An antibody against the VbhA-type antitoxin: residue changes at the modelled interface

The target is an antitoxin VbhA domain-containing protein from Zetaproteobacteria, and the binder is an antibody Fv. The structures are models, and every effect on binding reported here is a computed estimate, not a measurement. Binder residues carry the prefix H: or L: for the heavy or light chain; residues without a prefix belong to the target. Numbering runs sequentially along each chain.

Target sequence: MSFSDSPYDSPQAWYAAAIARETMLAVEEIRRRQLLADAHNAANNIRDPEVLSDQRLYIHGYMELEEYQSYLFSKYSKG

Starting design: VH: EVQLQQSGPELVKPGASVKMSCKASGYTFTDYWMHWVKQKPGQGLEWIGFIQPKDGSTKYNEKFKGKATLTSDKSSSTAYMELSSLTSKDSAVYYCARPMLFSLALGYWGQGTTLTVSS VL: DVLMTQTPLSLPVSLGDQASISCRSSQSLLHDNGNEALEWYLQKPGQSPKLLIYKVSNRASGVPDRFSGSGSGTDFTLKISRVEAEDLGVYYCFQKSYSPSTFGGGTKLEIK

Predicted starting complex, target first:
Amino acid sequence: MSFSDSPYDSPQAWYAAAIARETMLAVEEIRRRQLLADAHNAANNIRDPEVLSDQRLYIHGYMELEEYQSYLFSKYSKG
Amino acid sequence: EVQLQQSGPELVKPGASVKMSCKASGYTFTDYWMHWVKQKPGQGLEWIGFIQPKDGSTKYNEKFKGKATLTSDKSSSTAYMELSSLTSKDSAVYYCARPMLFSLALGYWGQGTTLTVSS
Amino acid sequence: DVLMTQTPLSLPVSLGDQASISCRSSQSLLHDNGNEALEWYLQKPGQSPKLLIYKVSNRASGVPDRFSGSGSGTDFTLKISRVEAEDLGVYYCFQKSYSPSTFGGGTKLEIK
């Protein structure tokens, strides 16, 4: 995946496309990712529903880490 | 456990080039972008750019285009920055830095590589 | 480029004091989706920068709750409720809303 170039018109369209994917991630890996997210959220007092919703993209295997980072870049960069 | 180990200090002459390294451990190298930051002595920080190790794509601060070249080697989990046509203005400490898992904020930093350009 | 202006440049304090550091951007950092990519870093003498705060107000892992970030648009503040010796060093704000990403000039927190 190319950096800075979103394959979608908006972060919202990207999110919608991602959650529509079938995922093949093993239950044990989902659990591991959830534990990482829980530890991160506790350490940083993360309670914002939008942030938590984005984390599920990686946790449930809708995105791999490199796509997830590109998604975040698209979402937080104005240009 | 995440560690970014940067190469040692460099003393070089004006007009030369230097290539410094940032070796990553404790995580899957291709999963994260690698940023580079310049700090001149007694001065602030400047963002240089980043590389995406999976496909080698880069984004540069325009100020550093033509000066800095970012590359990486997946097999050694190492990011590189080459600085060309060196002048005394390039004398600085250079850092590599990696984003956190759930944020693009730079949570992990190398120890820095000191570059001194002197005749 | 977005200019990030920090004040003060030097902030002498006594241990136990509250400290407040200002960061102002030349353009609003507010994204259309309501997010702001504004971060704070601390660099202690002889060390690499360390992330303190991301997304305006979120403390990074291991950062004590005496650090708080606030603000929006062009005006942002880092507060330290009770300064400890380990807090001394140079604080930088950093914006990632616009390319190139840019740091503020730094605020040195030091004992008076």

In the starting model, the heavy chain covers a largely helical surface. H:Phe102 sits among Ala37, His40, Gln55, Tyr58 and Tyr68, while H:Leu104 rests on Leu72 and Phe73. H:Trp33 touches Phe3, Gln69, Ser70 and Phe73, and H:Lys54 forms a salt bridge with Glu66. The light chain reaches the loop around Asn44 to Asp48, where L:Lys55 pairs with Asp48, and the C-terminal stretch around Lys78.

The first step combines the substitutions H:F50L, L:L30E and L:N35D. H:Phe50 touches Phe3 and Phe73, L:Leu30 makes a backbone hydrogen bond to Lys78, and L:Asn35 lies against Tyr76. Honestly, the triple mutant looks like a wash in the prediction, so the starting design stands. H:Leu50 keeps Phe3 but loses Phe73, and L:Glu30 keeps its backbone bond. L:Asp35 adds a negative charge near Asp48 and Glu50, a likely drawback, and the L:Lys55 salt bridge disappears.

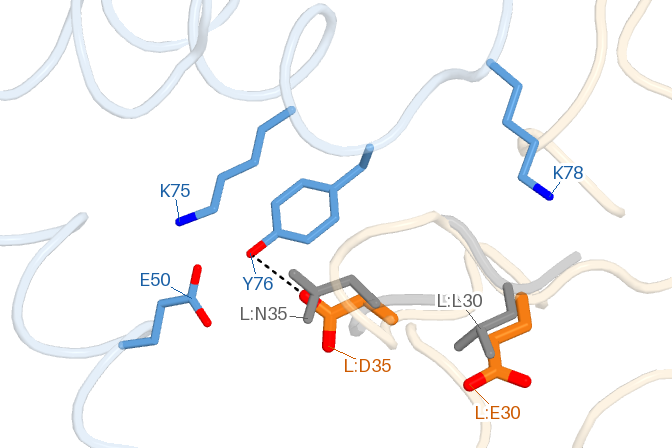
Close-up of L:N35D and L:L30E with target residues Glu50, Lys75, Tyr76 and Lys78; the old side chains are gray, the new ones orange and the target's residues blue. Throughout, dashed lines are the polar contacts of just the one model drawn; the text follows the consensus of the predictions, so the two can differ.

The next step pairs H:D31E with H:L104R. H:Asp31 touches Leu65 and makes a backbone hydrogen bond to Gln69; H:Leu104 covers Leu72 and Phe73. Once both are made, the binder is predicted to grip the target far more loosely than the best design so far, and neither is kept. The model no longer settles on a reliable placement, so new contacts cannot be read from it. A charged arginine probably suits the greasy Leu72 and Phe73 surface poorly, though the pair does not isolate its effect.

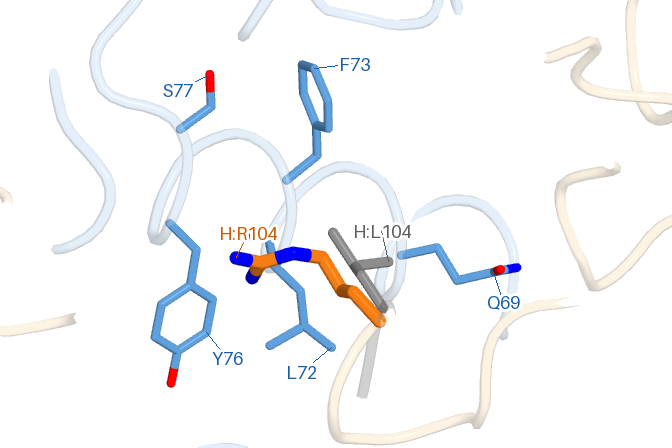
Close-up of H:L104R, with the variant laid onto the earlier design's pose, near Gln69, Leu72 and Phe73.

H:W33F and H:Q52R come next. H:Trp33 touches Phe3, Gln69, Ser70 and Phe73, whereas H:Gln52 only grazes Phe3, Glu66 and Ser70. As for this pair, the binder ends up binding better in the prediction, and both substitutions are carried forward. H:Phe33 keeps all but the Gln69 contact. H:Arg52 forms a salt bridge with Glu66 and a hydrogen bond to Ser70, while H:Lys54 gives up its own salt bridge to Glu66. The new pairing of opposite charges may contribute to the gain.

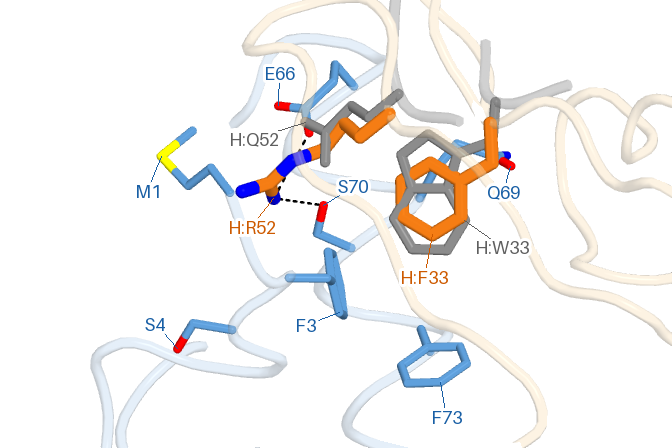
Close-up of H:W33F and H:Q52R with target residues Phe3, Glu66, Gln69, Ser70 and Phe73.

On that background, H:Y32H, H:S103T and L:H31D are introduced together. H:Tyr32 lies on Leu65 and Gln69, and H:Ser103 is at the margin of Gln69 and Leu72. The L:His31 side chain bonds to the backbone of Lys75 and Ser77 and touches Tyr76 and Lys78. The trio is expected to leave binding as is, and the best design so far remains unchanged. H:His32 makes only slight contact, H:Thr103 stays marginal, and L:Asp31 retains only Lys78. Attraction between that aspartate and the lysine may offset some of the lost contact.

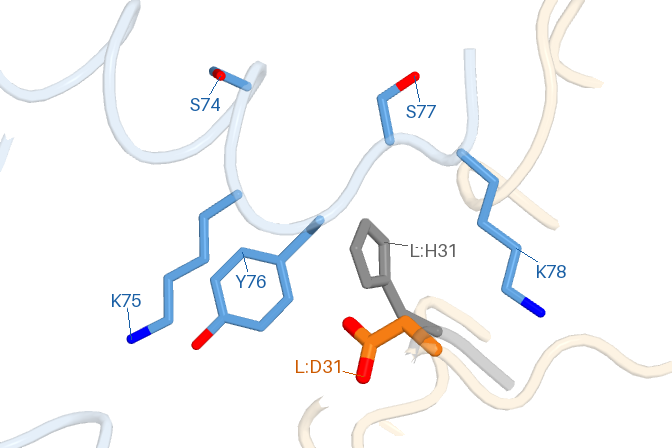
Close-up of L:H31D with target residues Lys75, Tyr76, Ser77 and Lys78.

The following step makes H:T30F, H:F33L and L:A37V. H:Thr30 is at the edge of Glu66, H:Phe33 touches Phe3, Ser70 and Phe73, and L:Ala37 is just within reach of Tyr76. Honestly, this mutant looks like a step backward by prediction, and it is set aside. L:Val37 gains a firmer contact with Tyr76, but H:Leu33 has no lasting contact at all. Losing the aromatic ring beside Phe3 and Phe73 is a plausible cost, although three changes are tested together.

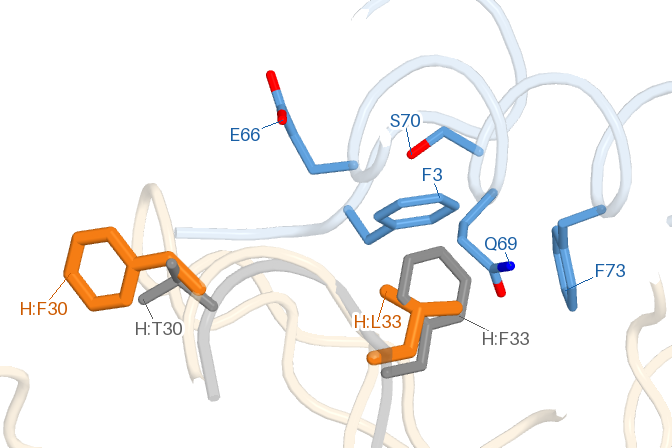
Close-up of H:F33L and H:T30F with target residues Phe3, Glu66, Gln69, Ser70 and Phe73.

H:S57R, H:P99G and H:S103R are then combined. H:Ser57 touches Met1 and Phe3, while H:Pro99 lies loosely by Gln69 and H:Ser103 by Gln69 and Leu72. Once these are in place, the binder is predicted to grip the target more loosely than the best design so far, which is retained. H:Arg57 gains a salt bridge with Asp5 but loses Phe3, H:Gly99 loses its contact, and H:Arg103 moves to Val51. A charged side chain against nonpolar Val51 may be a poor exchange; the extra salt bridge does not rescue the set.

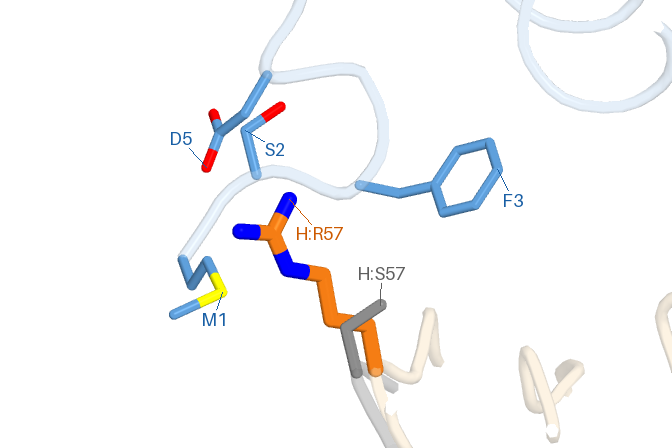
Close-up of H:S57R with target residues Met1, Phe3 and Asp5.

Another step joins H:D31A, H:F102L and L:R59K. H:Asp31 touches Leu65, L:Arg59 skirts Asn44, and H:Phe102 fills a site lined by Leu36, Ala37, His40, Gln55, Tyr58 and Tyr68. As for this trio, the binder ends up binding worse in the prediction, and none is adopted. H:Ala31 and L:Lys59 largely keep their neighbors, but H:Leu102 loses Leu36 and both tyrosines. The smaller, non-aromatic side chain probably fills this site less well.

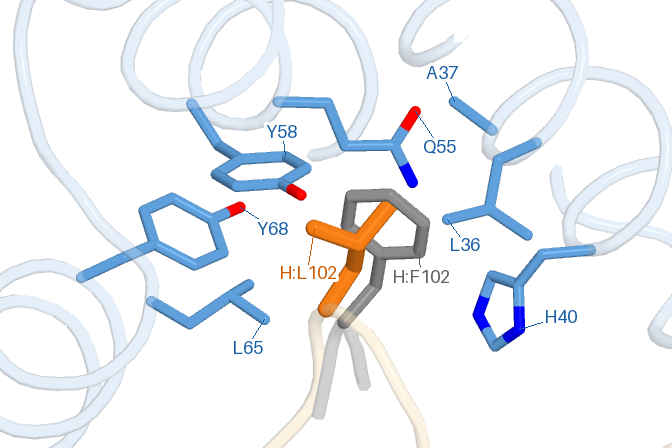
Close-up of H:F102L with target residues Leu36, Ala37, His40, Gln55, Tyr58 and Tyr68.

H:D55K and L:L30G follow. H:Asp55 touches Met1, and L:Leu30 makes its backbone hydrogen bond to Lys78. The pair is expected to improve binding, and both substitutions join the best design so far. H:Lys55 leaves Met1 and comes near Glu66, while L:Gly30 has no steady contact. Replacing a negative charge with a positive one near Glu66 may help, even though several backbone bonds to the target's first residues are lost.

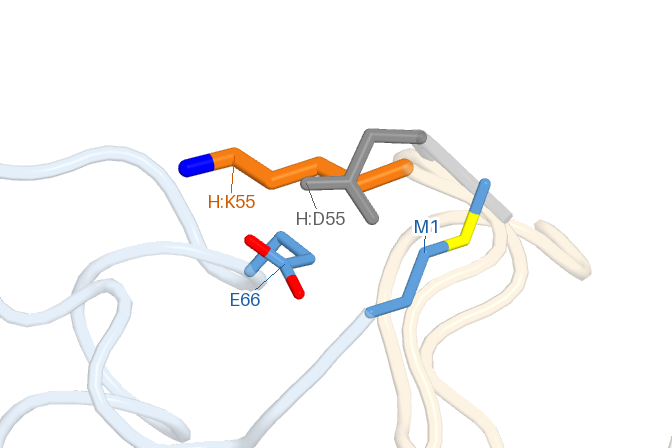
Close-up of H:D55K with target residues Met1 and Glu66.

L:H31D returns, now with L:Y98K. L:His31 bonds through its side chain to the backbone of Tyr76 and touches Lys78, which L:Tyr98 also covers. Honestly, the double mutant looks like a wash in the prediction, and the best design so far stays in place. L:Asp31 and L:Lys98 make only slight contacts. L:Lys96 takes over the backbone pairing with Lys78 from L:Ser97, which may cushion the loss.

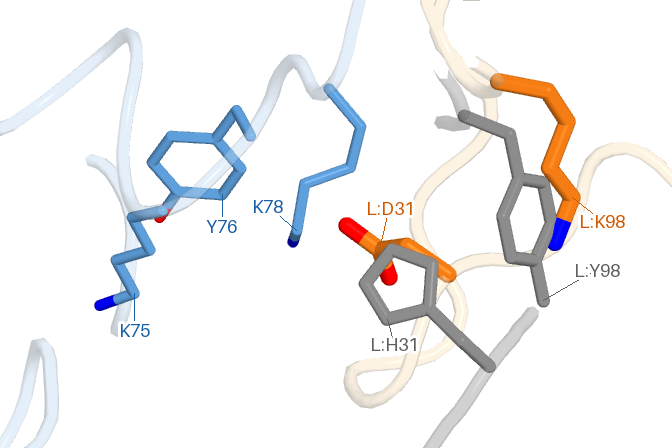
Close-up of L:H31D and L:Y98K with target residues Lys75, Tyr76 and Lys78.

Next come H:R52K, H:T58D and L:K55E. H:Arg52 pairs with Glu66, L:Lys55 pairs with Asp48, and H:Thr58 brushes Phe3. Once all three are made, the binder is predicted to grip the target more loosely than the best design so far, and they are dropped. H:Lys52 keeps the Glu66 salt bridge and adds one with Asp5, but H:Asp58 and L:Glu55 lose contact. Placing a negative charge opposite Asp48 is a likely penalty.

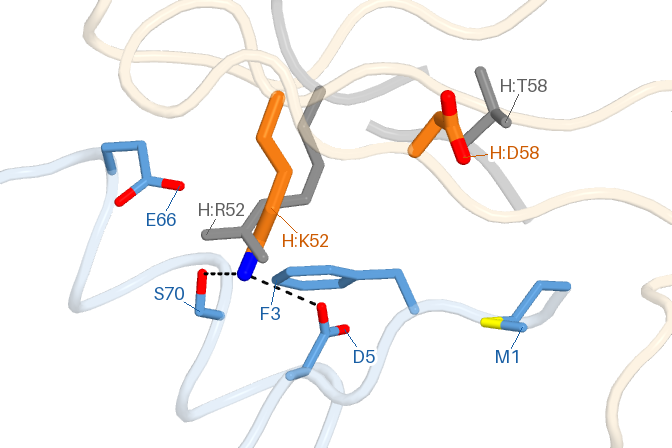
Close-up of H:R52K and H:T58D with target residues Met1, Phe3, Asp5, Glu66 and Ser70.

H:F33I is then tried with L:N33D. H:Phe33 touches Gln69, Ser70 and Phe73; L:Asn33 has a slight contact with Lys75. As for this pair, the binder ends up binding far worse in the prediction, so H:Phe33 and L:Asn33 remain. H:Ile33 reaches only Phe3, and L:Asp33 loses its contact. Loss of the aromatic side chain may again matter, but the pair leaves the share of each change unknown.

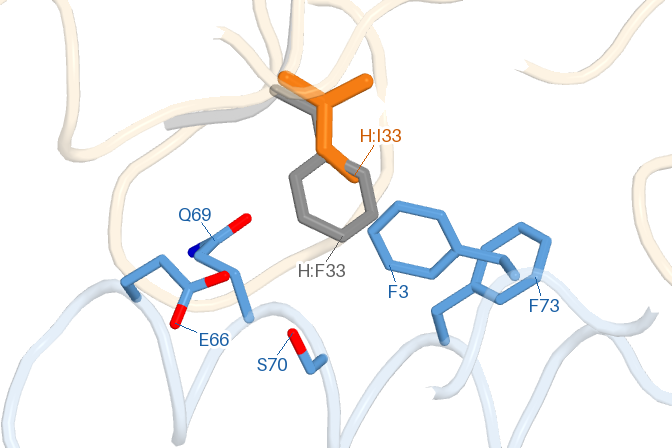
Close-up of H:F33I with target residues Phe3, Gln69, Ser70 and Phe73.

H:T58V and L:K55N revisit two positions. H:Thr58 brushes Phe3, and L:Lys55 holds its salt bridge with Asp48. The pair is expected to leave binding as is, and neither substitution is carried forward. Both new side chains lack steady contacts. Neutral L:Asn55 gives up the attraction to Asp48 without adding a like charge, which may be why the change is tolerated.

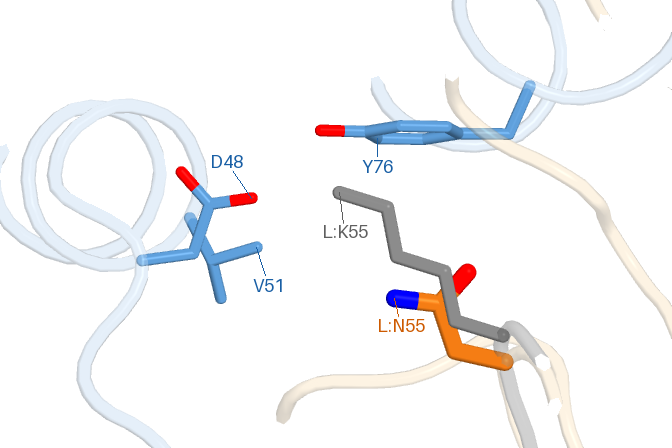
Close-up of L:K55N with target residues Asp48, Val51 and Tyr76.

The next combination is H:D31L, H:M100Y and L:S97N. H:Asp31 touches Leu65, H:Met100 makes a backbone hydrogen bond to Gln69, and L:Ser97 pairs backbone to backbone with Lys78. Honestly, this mutant looks like a large step backward by prediction, and it is rejected. All three contacts persist, while H:Phe33 loses Gln69 and L:His31 loses Lys78. These modest shifts do not explain so large a drop.

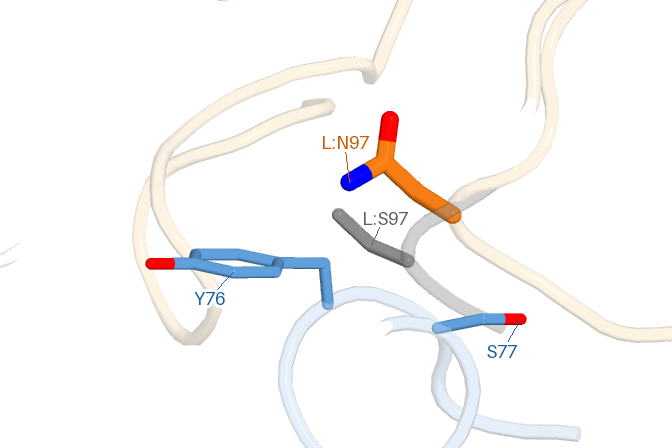
Close-up of L:S97N with target residues Tyr76 and Ser77.

H:Y32H reappears with L:G34S and L:K96Y. H:Tyr32 lies on Leu65 and Gln69, L:Gly34 has no steady contact, and L:Lys96 makes a backbone hydrogen bond to Ser77. Once the three are made, the binder is predicted to grip the target far more tightly than the best design so far, and all three are kept. H:His32 and L:Tyr96 touch the target only lightly, and L:Ser34 not steadily. H:Leu101 gains contact and a backbone bond with His40, and H:Phe33 gains a backbone bond to Gln69. The contacts do not show which substitution is responsible.

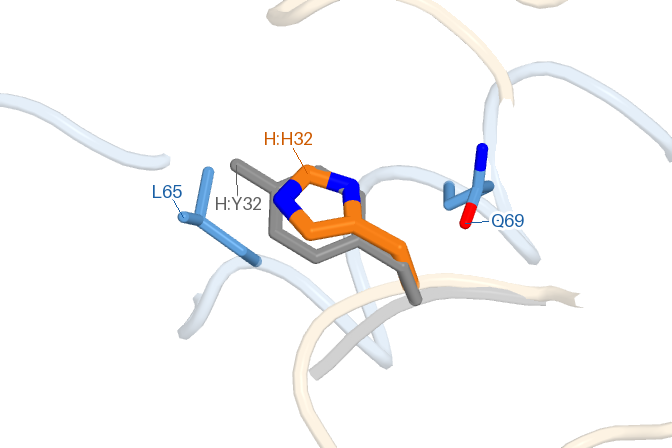
Close-up of H:Y32H with target residues Leu65 and Gln69.

L:L29S and L:Y98K are tested on this new background. L:Leu29 has no steady contact, and L:Tyr98 lies on Lys78. As for this pair, the binder ends up binding about as well as before in the prediction, and the design is left alone. Neither L:Ser29 nor L:Lys98 holds a steady contact. Lysine beside Lys78 offers no charge attraction, yet its predicted cost here is small at most.

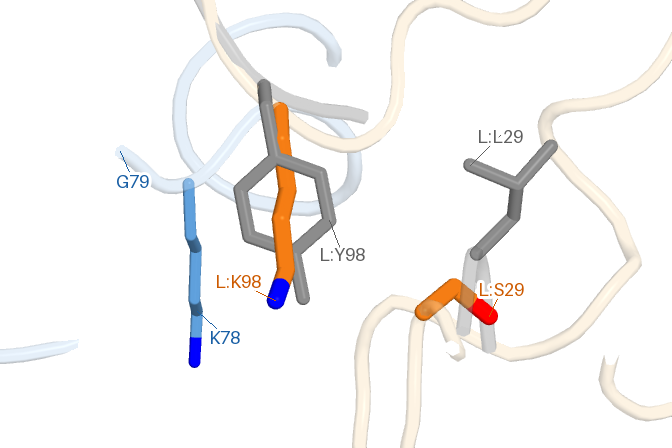
Close-up of L:Y98K and L:L29S with target residues Lys78 and Gly79.

L:Y98K is also combined with H:M100F and L:P100S. H:Met100 comes close to Asn44, L:Tyr98 covers Lys78, and L:Pro100 has no steady contact. The trio is expected to weaken binding, and it is not adopted. H:Phe100 reaches His40, and the L:Lys98 side chain bonds to the backbone of Ser74, but L:Tyr54 loses its hydrogen bond to the backbone of Asn44. That lost polar contact may contribute.

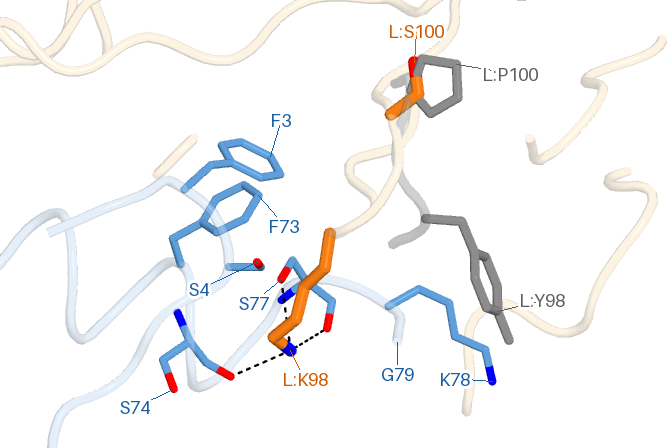
Close-up of L:Y98K and L:P100S, with the old binder laid onto the new pose, near Phe73, Ser74, Ser77 and Lys78.

A further step pairs L:G30V with L:Y54W. L:Gly30 grazes Lys78, and the L:Tyr54 side chain bonds to the backbone of Asn44. Honestly, the double mutant looks like a wash in the prediction, so neither is taken up. L:Val30 has no steady contact, while L:Trp54 exchanges the polar bond for contact with Ile46 and Val51. The added nonpolar contact may balance that loss.

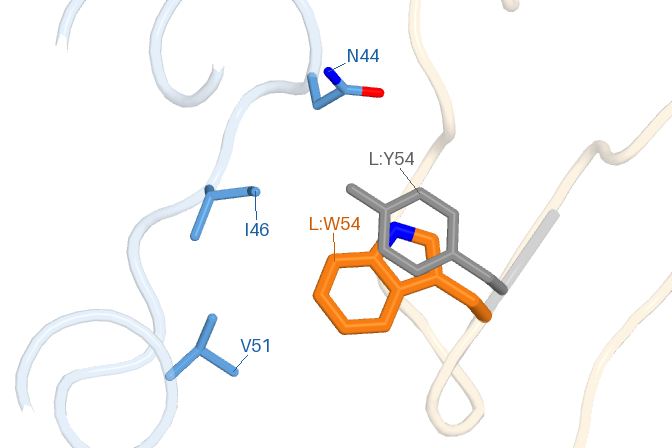
Close-up of L:Y54W with target residues Asn44, Ile46 and Val51.

The best design overall is therefore the one that carries H:Y32H, H:W33F, H:Q52R, H:D55K, L:L30G, L:G34S and L:K96Y. Its predicted binding is far better than that of the starting design.

Final design: VH: EVQLQQSGPELVKPGASVKMSCKASGYTFTDHFMHWVKQKPGQGLEWIGFIRPKKGSTKYNEKFKGKATLTSDKSSSTAYMELSSLTSKDSAVYYCARPMLFSLALGYWGQGTTLTVSS VL: DVLMTQTPLSLPVSLGDQASISCRSSQSLGHDNSNEALEWYLQKPGQSPKLLIYKVSNRASGVPDRFSGSGSGTDFTLKISRVEAEDLGVYYCFQYSYSPSTFGGGTKLEIK

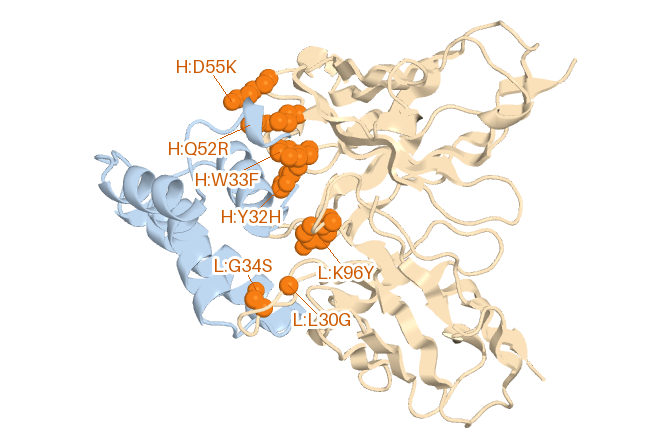
The whole final complex, with the target pale blue, the binder pale orange and the side chains that differ from the start shown as orange spheres.

The predictions favor a binder that meets this target's helical face with nonpolar side chains. At H:102, phenylalanine suits the site formed by Ala37, His40, Gln55, Tyr58 and Tyr68; leucine appears only in a weaker combination. H:Leu104 suits Leu72 and Phe73, and arginine there is best avoided. Phenylalanine is also favored at H:33, since both leucine and isoleucine accompany losses. None of these effects is fully isolated from its partner substitutions.

Around Glu66, positive charge is favored: H:Arg52 supplies a salt bridge, and H:Lys55 removes an acid from the neighborhood. On the light chain, L:Lys55 complements Asp48, but neutral asparagine appears tolerable, so the predictions warn more against glutamate than against losing the salt bridge. L:98 accepts lysine in two of its three combinations, and L:30 tolerates varied side chains. Keeping H:Asp31 is prudent, because glutamate, alanine and leucine all occur in weaker sets, though never alone. The large gain with H:His32, L:Ser34 and L:Tyr96 is best treated as a property of the combination: H:Y32H shows no clear benefit in its other trial, and the contacts do not settle the cause.